# Designing a minibinder against an XRE family transcriptional regulator

The target was an XRE family transcriptional regulator from Rhodospirillales.

Target sequence: MTDRYIYHRDEFENDCIFFISEDLYEARTEKRLSLREVSYATGVPLEQIDLLECCPKEIDFRIIVKLLDFYQIRLNLGRDFFPDLPQDCLKKYFQP

Starting binder sequence: GEALRRAMAYVDEWVERSVARIRAEHGDSALGRALVKKVRAYAPYLVTRILEELGELSDELRHAIYKYYRALLDQ

Co-folded model of the target and the binder:
Amino acid sequence: MTDRYIYHRDEFENDCIFFISEDLYEARTEKRLSLREVSYATGVPLEQIDLLECCPKEIDFRIIVKLLDFYQIRLNLGRDFFPDLPQDCLKKYFQP
Amino acid sequence: GEALRRAMAYVDEWVERSVARIRAEHGDSALGRALVKKVRAYAPYLVTRILEELGELSDELRHAIYKYYRALLDQ
Repeated sequence: MTDRYIYHRDEFENDCIFFISEDLYEARTEKRLSLREVSYATGVPLEQIDLLECCPKEIDFRIIVKLLDFYQIRLNLGRDFFPDLPQDCLKKYFQP
Repeated sequence: GEALRRAMAYVDEWVERSVARIRAEHGDSALGRALVKKVRAYAPYLVTRILEELGELSDELRHAIYKYYRALLDQ
């Protein structure tokens, strides 16, 4: 419980950023759009779109909203979408 | 470096075990294929989380790892 509490707060934020970045990447690639095309359509600099798709340490929610609106998608911030996905992979990696 | 090699080896093995389990349960169904794709998409996340905890992750390396794994998805 104690490890889960501390681990859960940090890992939840990281998981959310990952799911956001994954949703943005999939939306763009499923529509077969280049980073340049999305940048032109939204006014968001190409480099920012690229970094947002790669699970950055920090996000700007205003930019994310612009991209969600452009792609016409909504966020679904699931925490466990695979039954066997390790929730605390760091503990498993360090605990042989 | 060595940390990167070990993290990737650990995560790649986990991915292959997970893919095998998904295929055993769902076969080549549309759901099975979607789940395999999502498990493989998780790989760069797990690798970068391990490296970050080890103090071995930079922003440039994070970006490179995501590009590497996503290129594998496009094959």

All structures and outcomes here were computed rather than measured, with each variant's effect inferred from its predicted interface.

## Variant 1

R6L/Y45I/K67Y reduced predicted binding relative to the starting design. Tyr45, in binder helix 2, had packed against target Asn14, Asp15, Phe18 and Cys55 and hydrogen-bonded to Asp15. Isoleucine, lacking a hydroxyl, reached only Phe18 and Cys55. Binder Tyr67 replaced a salt bridge to target Asp50 with a hydrogen bond and packing, while position 6 stayed peripheral. The binder shifted, plausibly because these polar anchors had weakened.

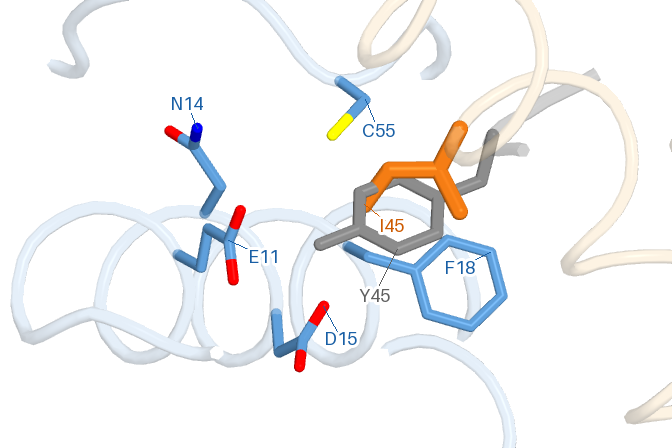
Y45I near target Asn14, Asp15, Phe18 and Cys55, with the old side chain gray, the new one orange and target residues blue. Dashes in these pictures mark polar contacts in a single prediction; only those that persist from model to model count as bonds in the text.

## Variant 2

With R6M/Y10W/R62Y, predicted binding fell sharply, and no reliable complex emerged. In binder helix 1, Arg6 had grazed target Tyr93 and Tyr10 had packed against it. Arg62, in binder helix 3, had hydrogen-bonded to the backbone of target Cys55, a bond that a rigid tyrosine might struggle to reproduce.

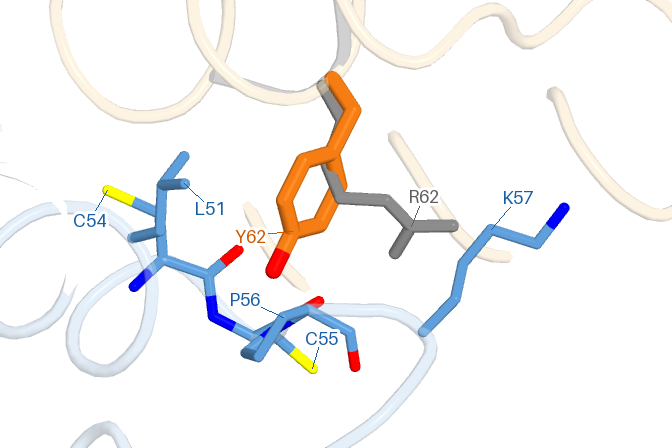
R62Y overlaid on the earlier pose, near target Cys55, Pro56 and Lys57.

## Variant 3

R6Q/A41P/R49L/R70E greatly reduced predicted binding and left the binder's placement uncertain. Binder Arg49 and Arg70 had formed salt bridges with target Glu11 and Glu22, respectively. Leucine cannot form such a pair, and glutamate at 70 would face a like charge. Pro41 may also have distorted binder helix 2.

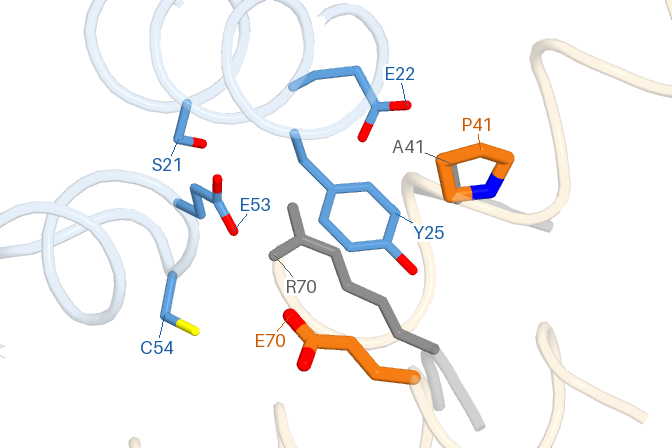
R70E and A41P superimposed on the earlier pose, beside target Glu22, Tyr25 and Glu53.

## Variant 4

Predicted binding dropped steeply with A41V/Y42W/D59I/Y66M, which gave no dependable pose. Binder Tyr42 had rested against target Phe18, Phe81 and Leu85, and binder Tyr66 against target Cys54 and Cys55. Tryptophan may have crowded the first site, while methionine removed a flat ring from the second. Binder Ala41 and Asp59 had made only glancing contacts.

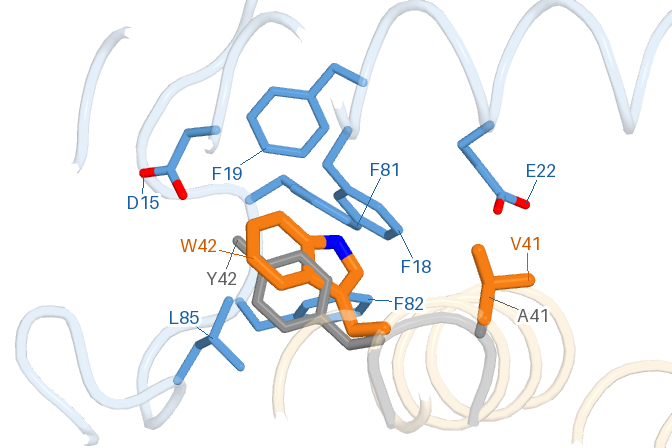
Y42W and A41V placed on the earlier pose, near target Phe18, Glu22, Phe81 and Leu85.

## Variant 5

L35F/R49Y/I50T/K67V left predicted binding essentially unchanged. In a shifted pose, Phe35 of binder helix 2 packed against target Leu85, Pro86, Cys89, Leu90 and Tyr93, where leucine had made no stable contact. That hydrophobic gain may have offset the loss of binder Ile50's packing and of the salt bridges from binder Arg49 and Lys67. The starting design remained the best design so far.

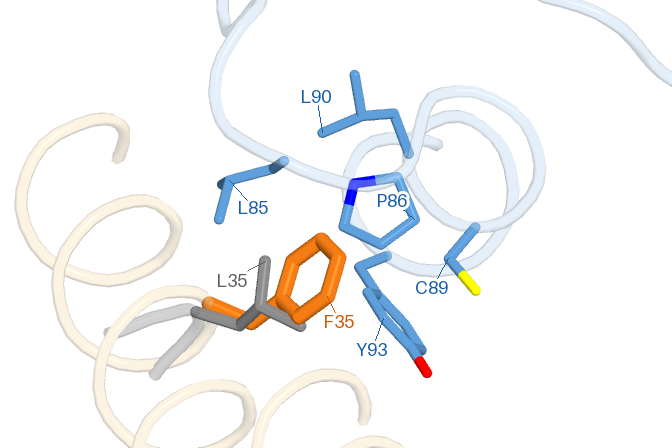
L35F among target Leu85, Pro86, Cys89, Leu90 and Tyr93, with the old binder overlaid on the new pose.

## Variant 6

R21K/K37R/A41R/V47I made no appreciable difference to predicted binding and was not kept. Binder Ala41 had only brushed the target, whereas the longer, positive arginine paired with target Glu22 and Glu26 and packed against Tyr25. The other edited residues made no lasting contact, and binder Ile50 lost its hold on target Tyr93. New salt bridges thus did not guarantee a gain.

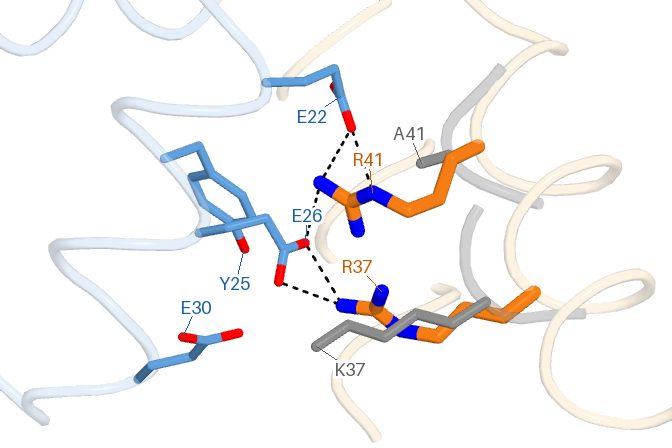
A41R and K37R near target Glu22, Tyr25, Glu26 and Glu30.

## Variant 7

A3M/R6V/R62F reduced predicted binding severely, with no trustworthy pose. Binder Ala3 and Arg6 had been at the fringe of target Tyr93. Phenylalanine at binder position 62 has no side-chain donor for the backbone of target Cys55. As in variant 2, losing that hydrogen bond was a plausible cause, although Arg6 changed both times too.

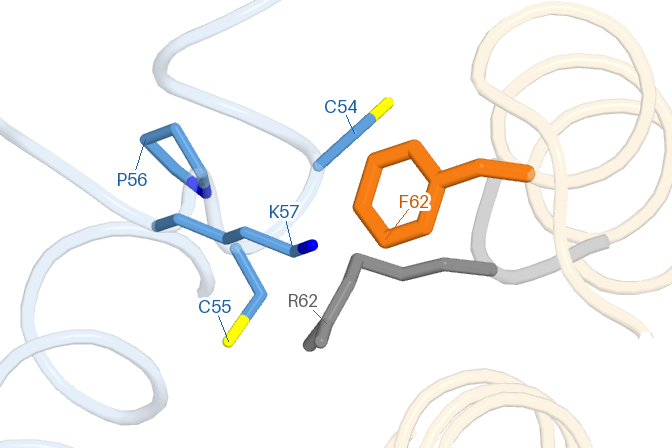
R62F beside target Cys54, Cys55, Pro56 and Lys57.

## Variant 8

G1S/A41R/R49P improved predicted binding, and all three edits were carried forward in the best design so far. Binder Arg41 again bridged target Glu22 and Glu26 and lay against Tyr25. Neither Ser1 nor Pro49 of the binder held a contact, so the salt bridge to target Glu11 disappeared.

The pose shifted, bringing binder Trp14 onto target Phe94 and binder Arg21 onto target Tyr93 and the Lys92 backbone. Since A41R had brought no net gain in variant 6, this repositioning may have mattered, perhaps prompted by proline within helix 2.

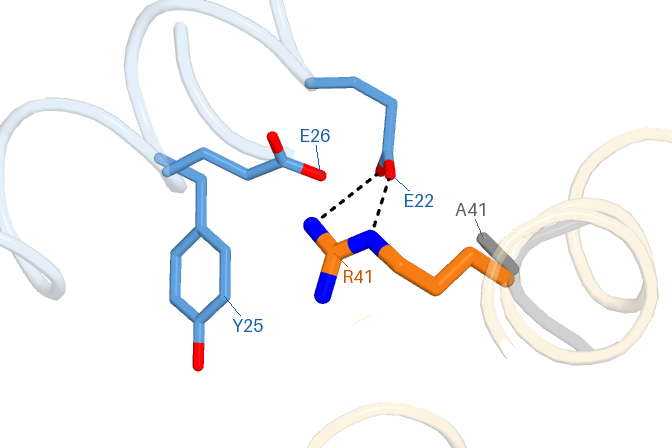
A41R with target Glu22, Tyr25 and Glu26, the old binder superimposed on the new pose.

## Variant 9

R41Q/Y42E/P49K caused a large reduction in predicted binding. Binder Gln41 offered one hydrogen bond to target Glu26 in place of two salt bridges. Binder Glu42 still touched target Phe94 but lost Phe18, putting a charge where a ring had sat between aromatics. These losses apparently outweighed the salt bridge that binder Lys49 made with target Glu11.

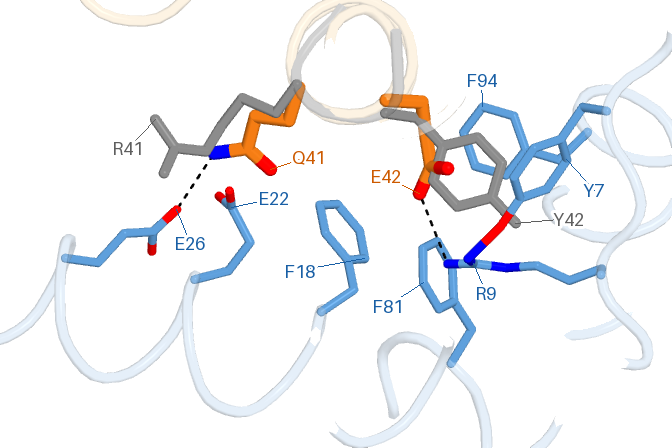
Y42E and R41Q near target Phe18, Glu22, Glu26 and Phe94.

## Variant 10

Predicted binding was reduced by E25P/Y42H/E53Y. Proline in binder helix 1 removed Glu25's salt bridge to target Lys92 and hydrogen bond to Tyr93. The smaller binder His42 kept target Phe18 but lost Phe94. Binder Tyr53 gained packing against target Leu90, Phe94 and Pro96, but the pose moved, and binder Trp14 and Arg21 lost contacts, which probably added to the cost.

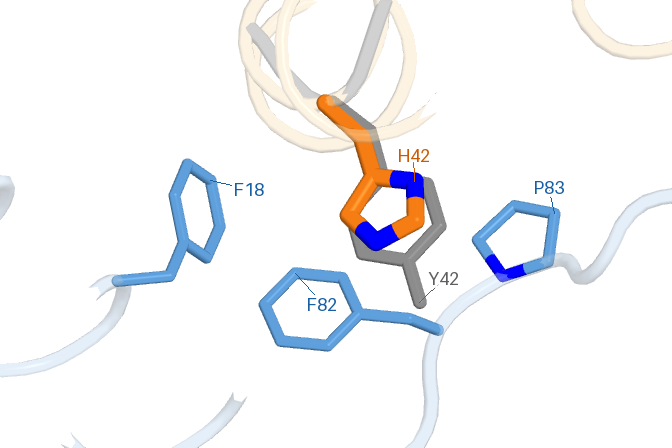
Y42H near target Phe18, Phe82 and Pro83, with the old binder laid over the new pose.

## Variant 11

R41K/Y42F/Y66M lowered predicted binding drastically, and the complex could not be modelled reliably. The edits looked mild, but each altered an engaged binder residue. Lysine has less reach than Arg41 for spanning target Glu22 and Glu26, Phe42 lacks tyrosine's hydroxyl, and Met66 removed the ring against target Phe18, Cys54 and Cys55. Their separate effects could not be distinguished.

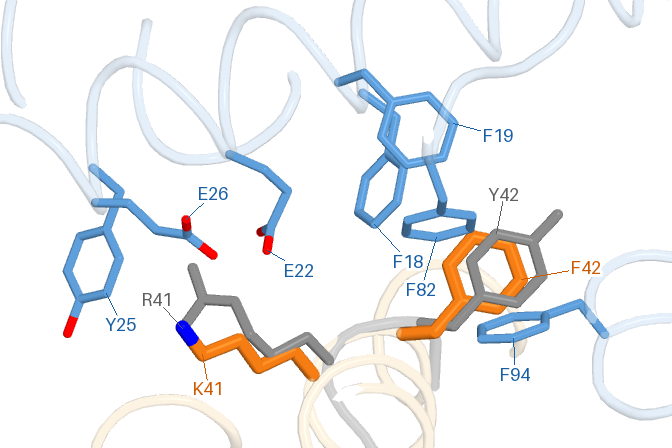
R41K and Y42F overlaid on the earlier pose, near target Phe18, Glu22, Glu26 and Phe94.

## Variant 12

Under R21Q/V39E/P49V, predicted binding was greatly reduced. Binder Val39 had packed against target Phe94, and binder Arg21 had engaged target Lys92 and Tyr93. Neither replacement held a contact, and Val49 merely grazed target Ile6. As the pose shifted, binder Ile22 and Glu25 also let go of target Tyr93. A charged glutamate probably suited this aromatic patch poorly.

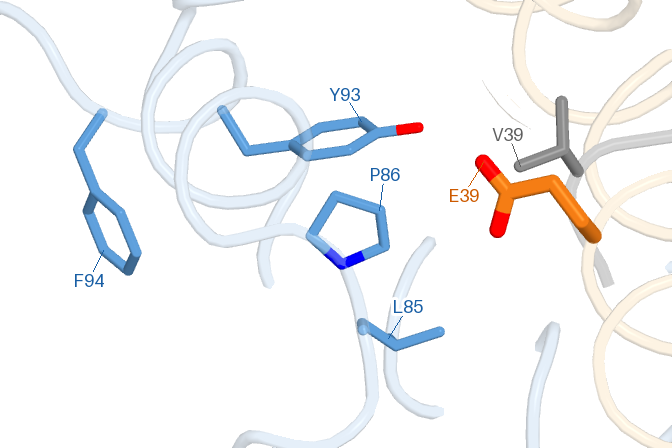
V39E near target Leu85, Pro86, Tyr93 and Phe94.

## Variant 13

K37R/P49R/R62W/Y66M brought a steep decline in predicted binding and no credible pose. Binder positions 37 and 49 had contributed little contact, but Arg62 and Tyr66 had both gripped the region around target Cys55. An aromatic at 62 and methionine at 66 had each accompanied earlier large losses, making them likelier causes, though neither was isolated.

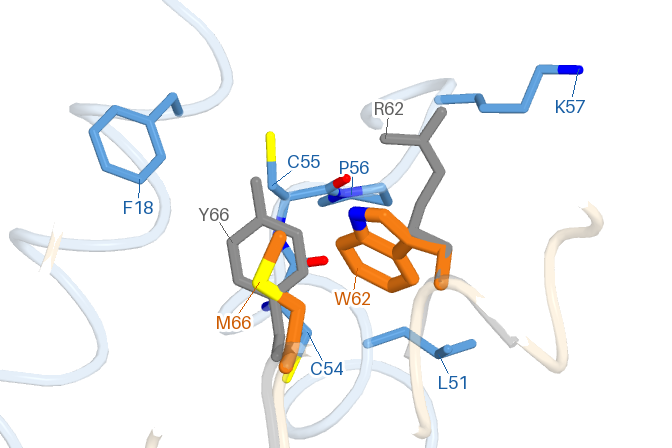
R62W and Y66M placed on the earlier pose, around target Phe18, Cys54, Cys55 and Lys57.

## Variant 14

I22V/P49K/L57D/Y66F improved predicted binding and became the best design so far, with all four edits kept. Binder Lys49 restored the salt bridge to target Glu11. In a binder loop, Asp57 packed against target Lys57, a complementary charge that leucine had not engaged.

Binder Val22 preserved the contact with target Tyr93, and binder Phe66 those with target Phe18, Cys54 and Cys55, suggesting that the hydroxyl at 66 was dispensable. Binder Glu52 also gained a hydrogen bond to target Asn14, and binder Asp59 settled against target Leu51 and Pro56. The credit belonged to the combination.

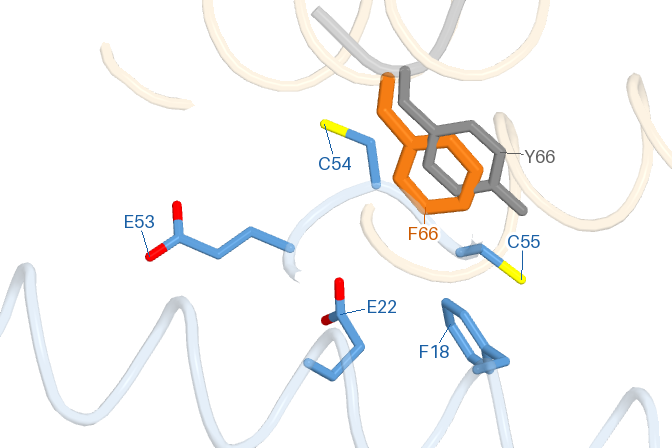
Y66F beside target Phe18, Cys54 and Cys55.

## Variant 15

V22I/K49R/D57L reduced predicted binding. Binder Ile22 and Leu57, both reversions, made no stable contact, and binder Arg49 brushed target Asn14 instead of pairing with Glu11. The pose shifted, and helix 1 lost contacts with target Lys92, Tyr93 and Phe94. Because Phe66 remained, it seemed insufficient by itself to sustain the preceding gain.

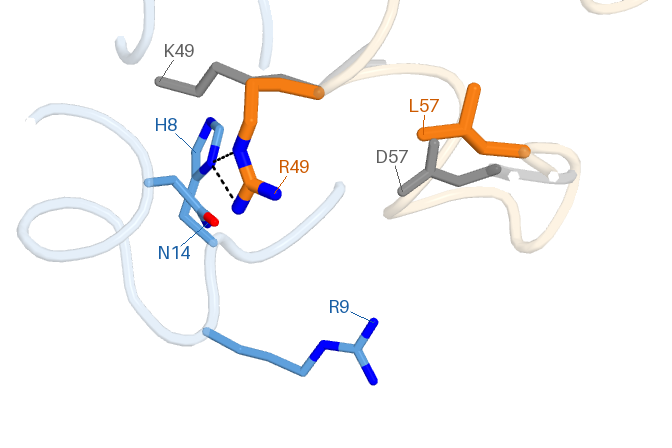
K49R and D57L, with target His8, Arg9 and Asn14 drawn and the old binder overlaid on the new pose.

## Variant 16

R41Y/Y45L/L46K weakened predicted binding considerably. Binder Tyr41 packed against target Glu22 and Tyr25 but could not form arginine's salt bridges. Binder Leu45 kept only target Phe18, giving up the hydrogen bonds to Asn14 and Asp15, and binder Lys46 lost leucine's contact with target Pro96. New salt bridges from binder Lys37, Lys38 and Asp57 apparently could not compensate.

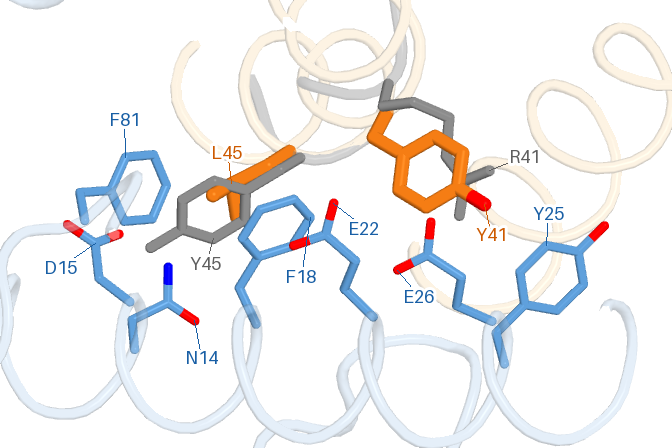
Y45L and R41Y near target Asn14, Asp15, Phe18, Glu22 and Glu26.

## The resulting design

Variant 14 was the best overall, differing from the start by G1S/I22V/A41R/R49K/L57D/Y66F. Its predicted binding was greatly improved over the starting design, and its interface was modelled with confidence.

Final binder sequence: SEALRRAMAYVDEWVERSVARVRAEHGDSALGRALVKKVRRYAPYLVTKILEELGEDSDELRHAIFKYYRALLDQ

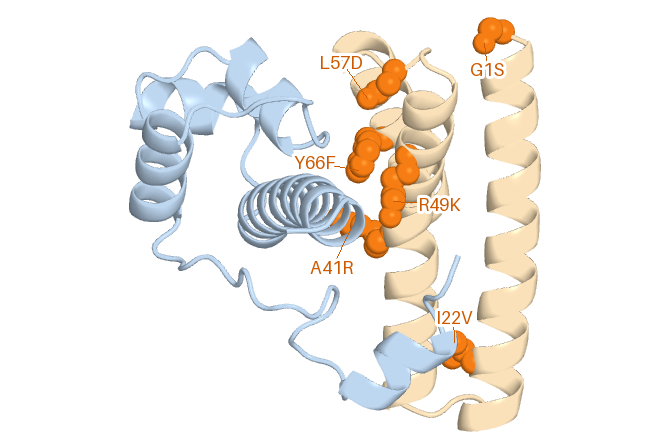
The whole final complex, with the target pale blue, the binder pale orange and side chains that differ from the start as orange spheres.

## What the predictions favored

Edits always came in groups, so these preferences are inferences. The predictions favored positive binder residues facing the target's acidic ones: Arg41 at Glu22 and Glu26, Arg70 at Glu22, Lys49 at Glu11 and Lys67 at Asp50. The last two pairs could be lost without a net cost when other contacts formed.

Around target Phe18, they favored aromatic binder residues: tyrosine at 42, tyrosine at 45 with its hydrogen bonds to target Asn14 and Asp15, and phenylalanine or tyrosine at 66. Nearby, binder Arg62 bonded to the target Cys55 backbone, while binder Asp57 and Asp59 lay against target Lys57.

Target Tyr93, Phe94 and Pro96 suited hydrophobic packing from binder Trp14, Val22, Leu35, Val39 and Leu46, bordered by binder Arg21 and Glu25.

The predictions argued against aromatics at binder position 62, methionine at 66, aliphatic residues at 45, glutamate at 39, 42 or 70, and replacing Arg41 or Tyr42, even with similar side chains.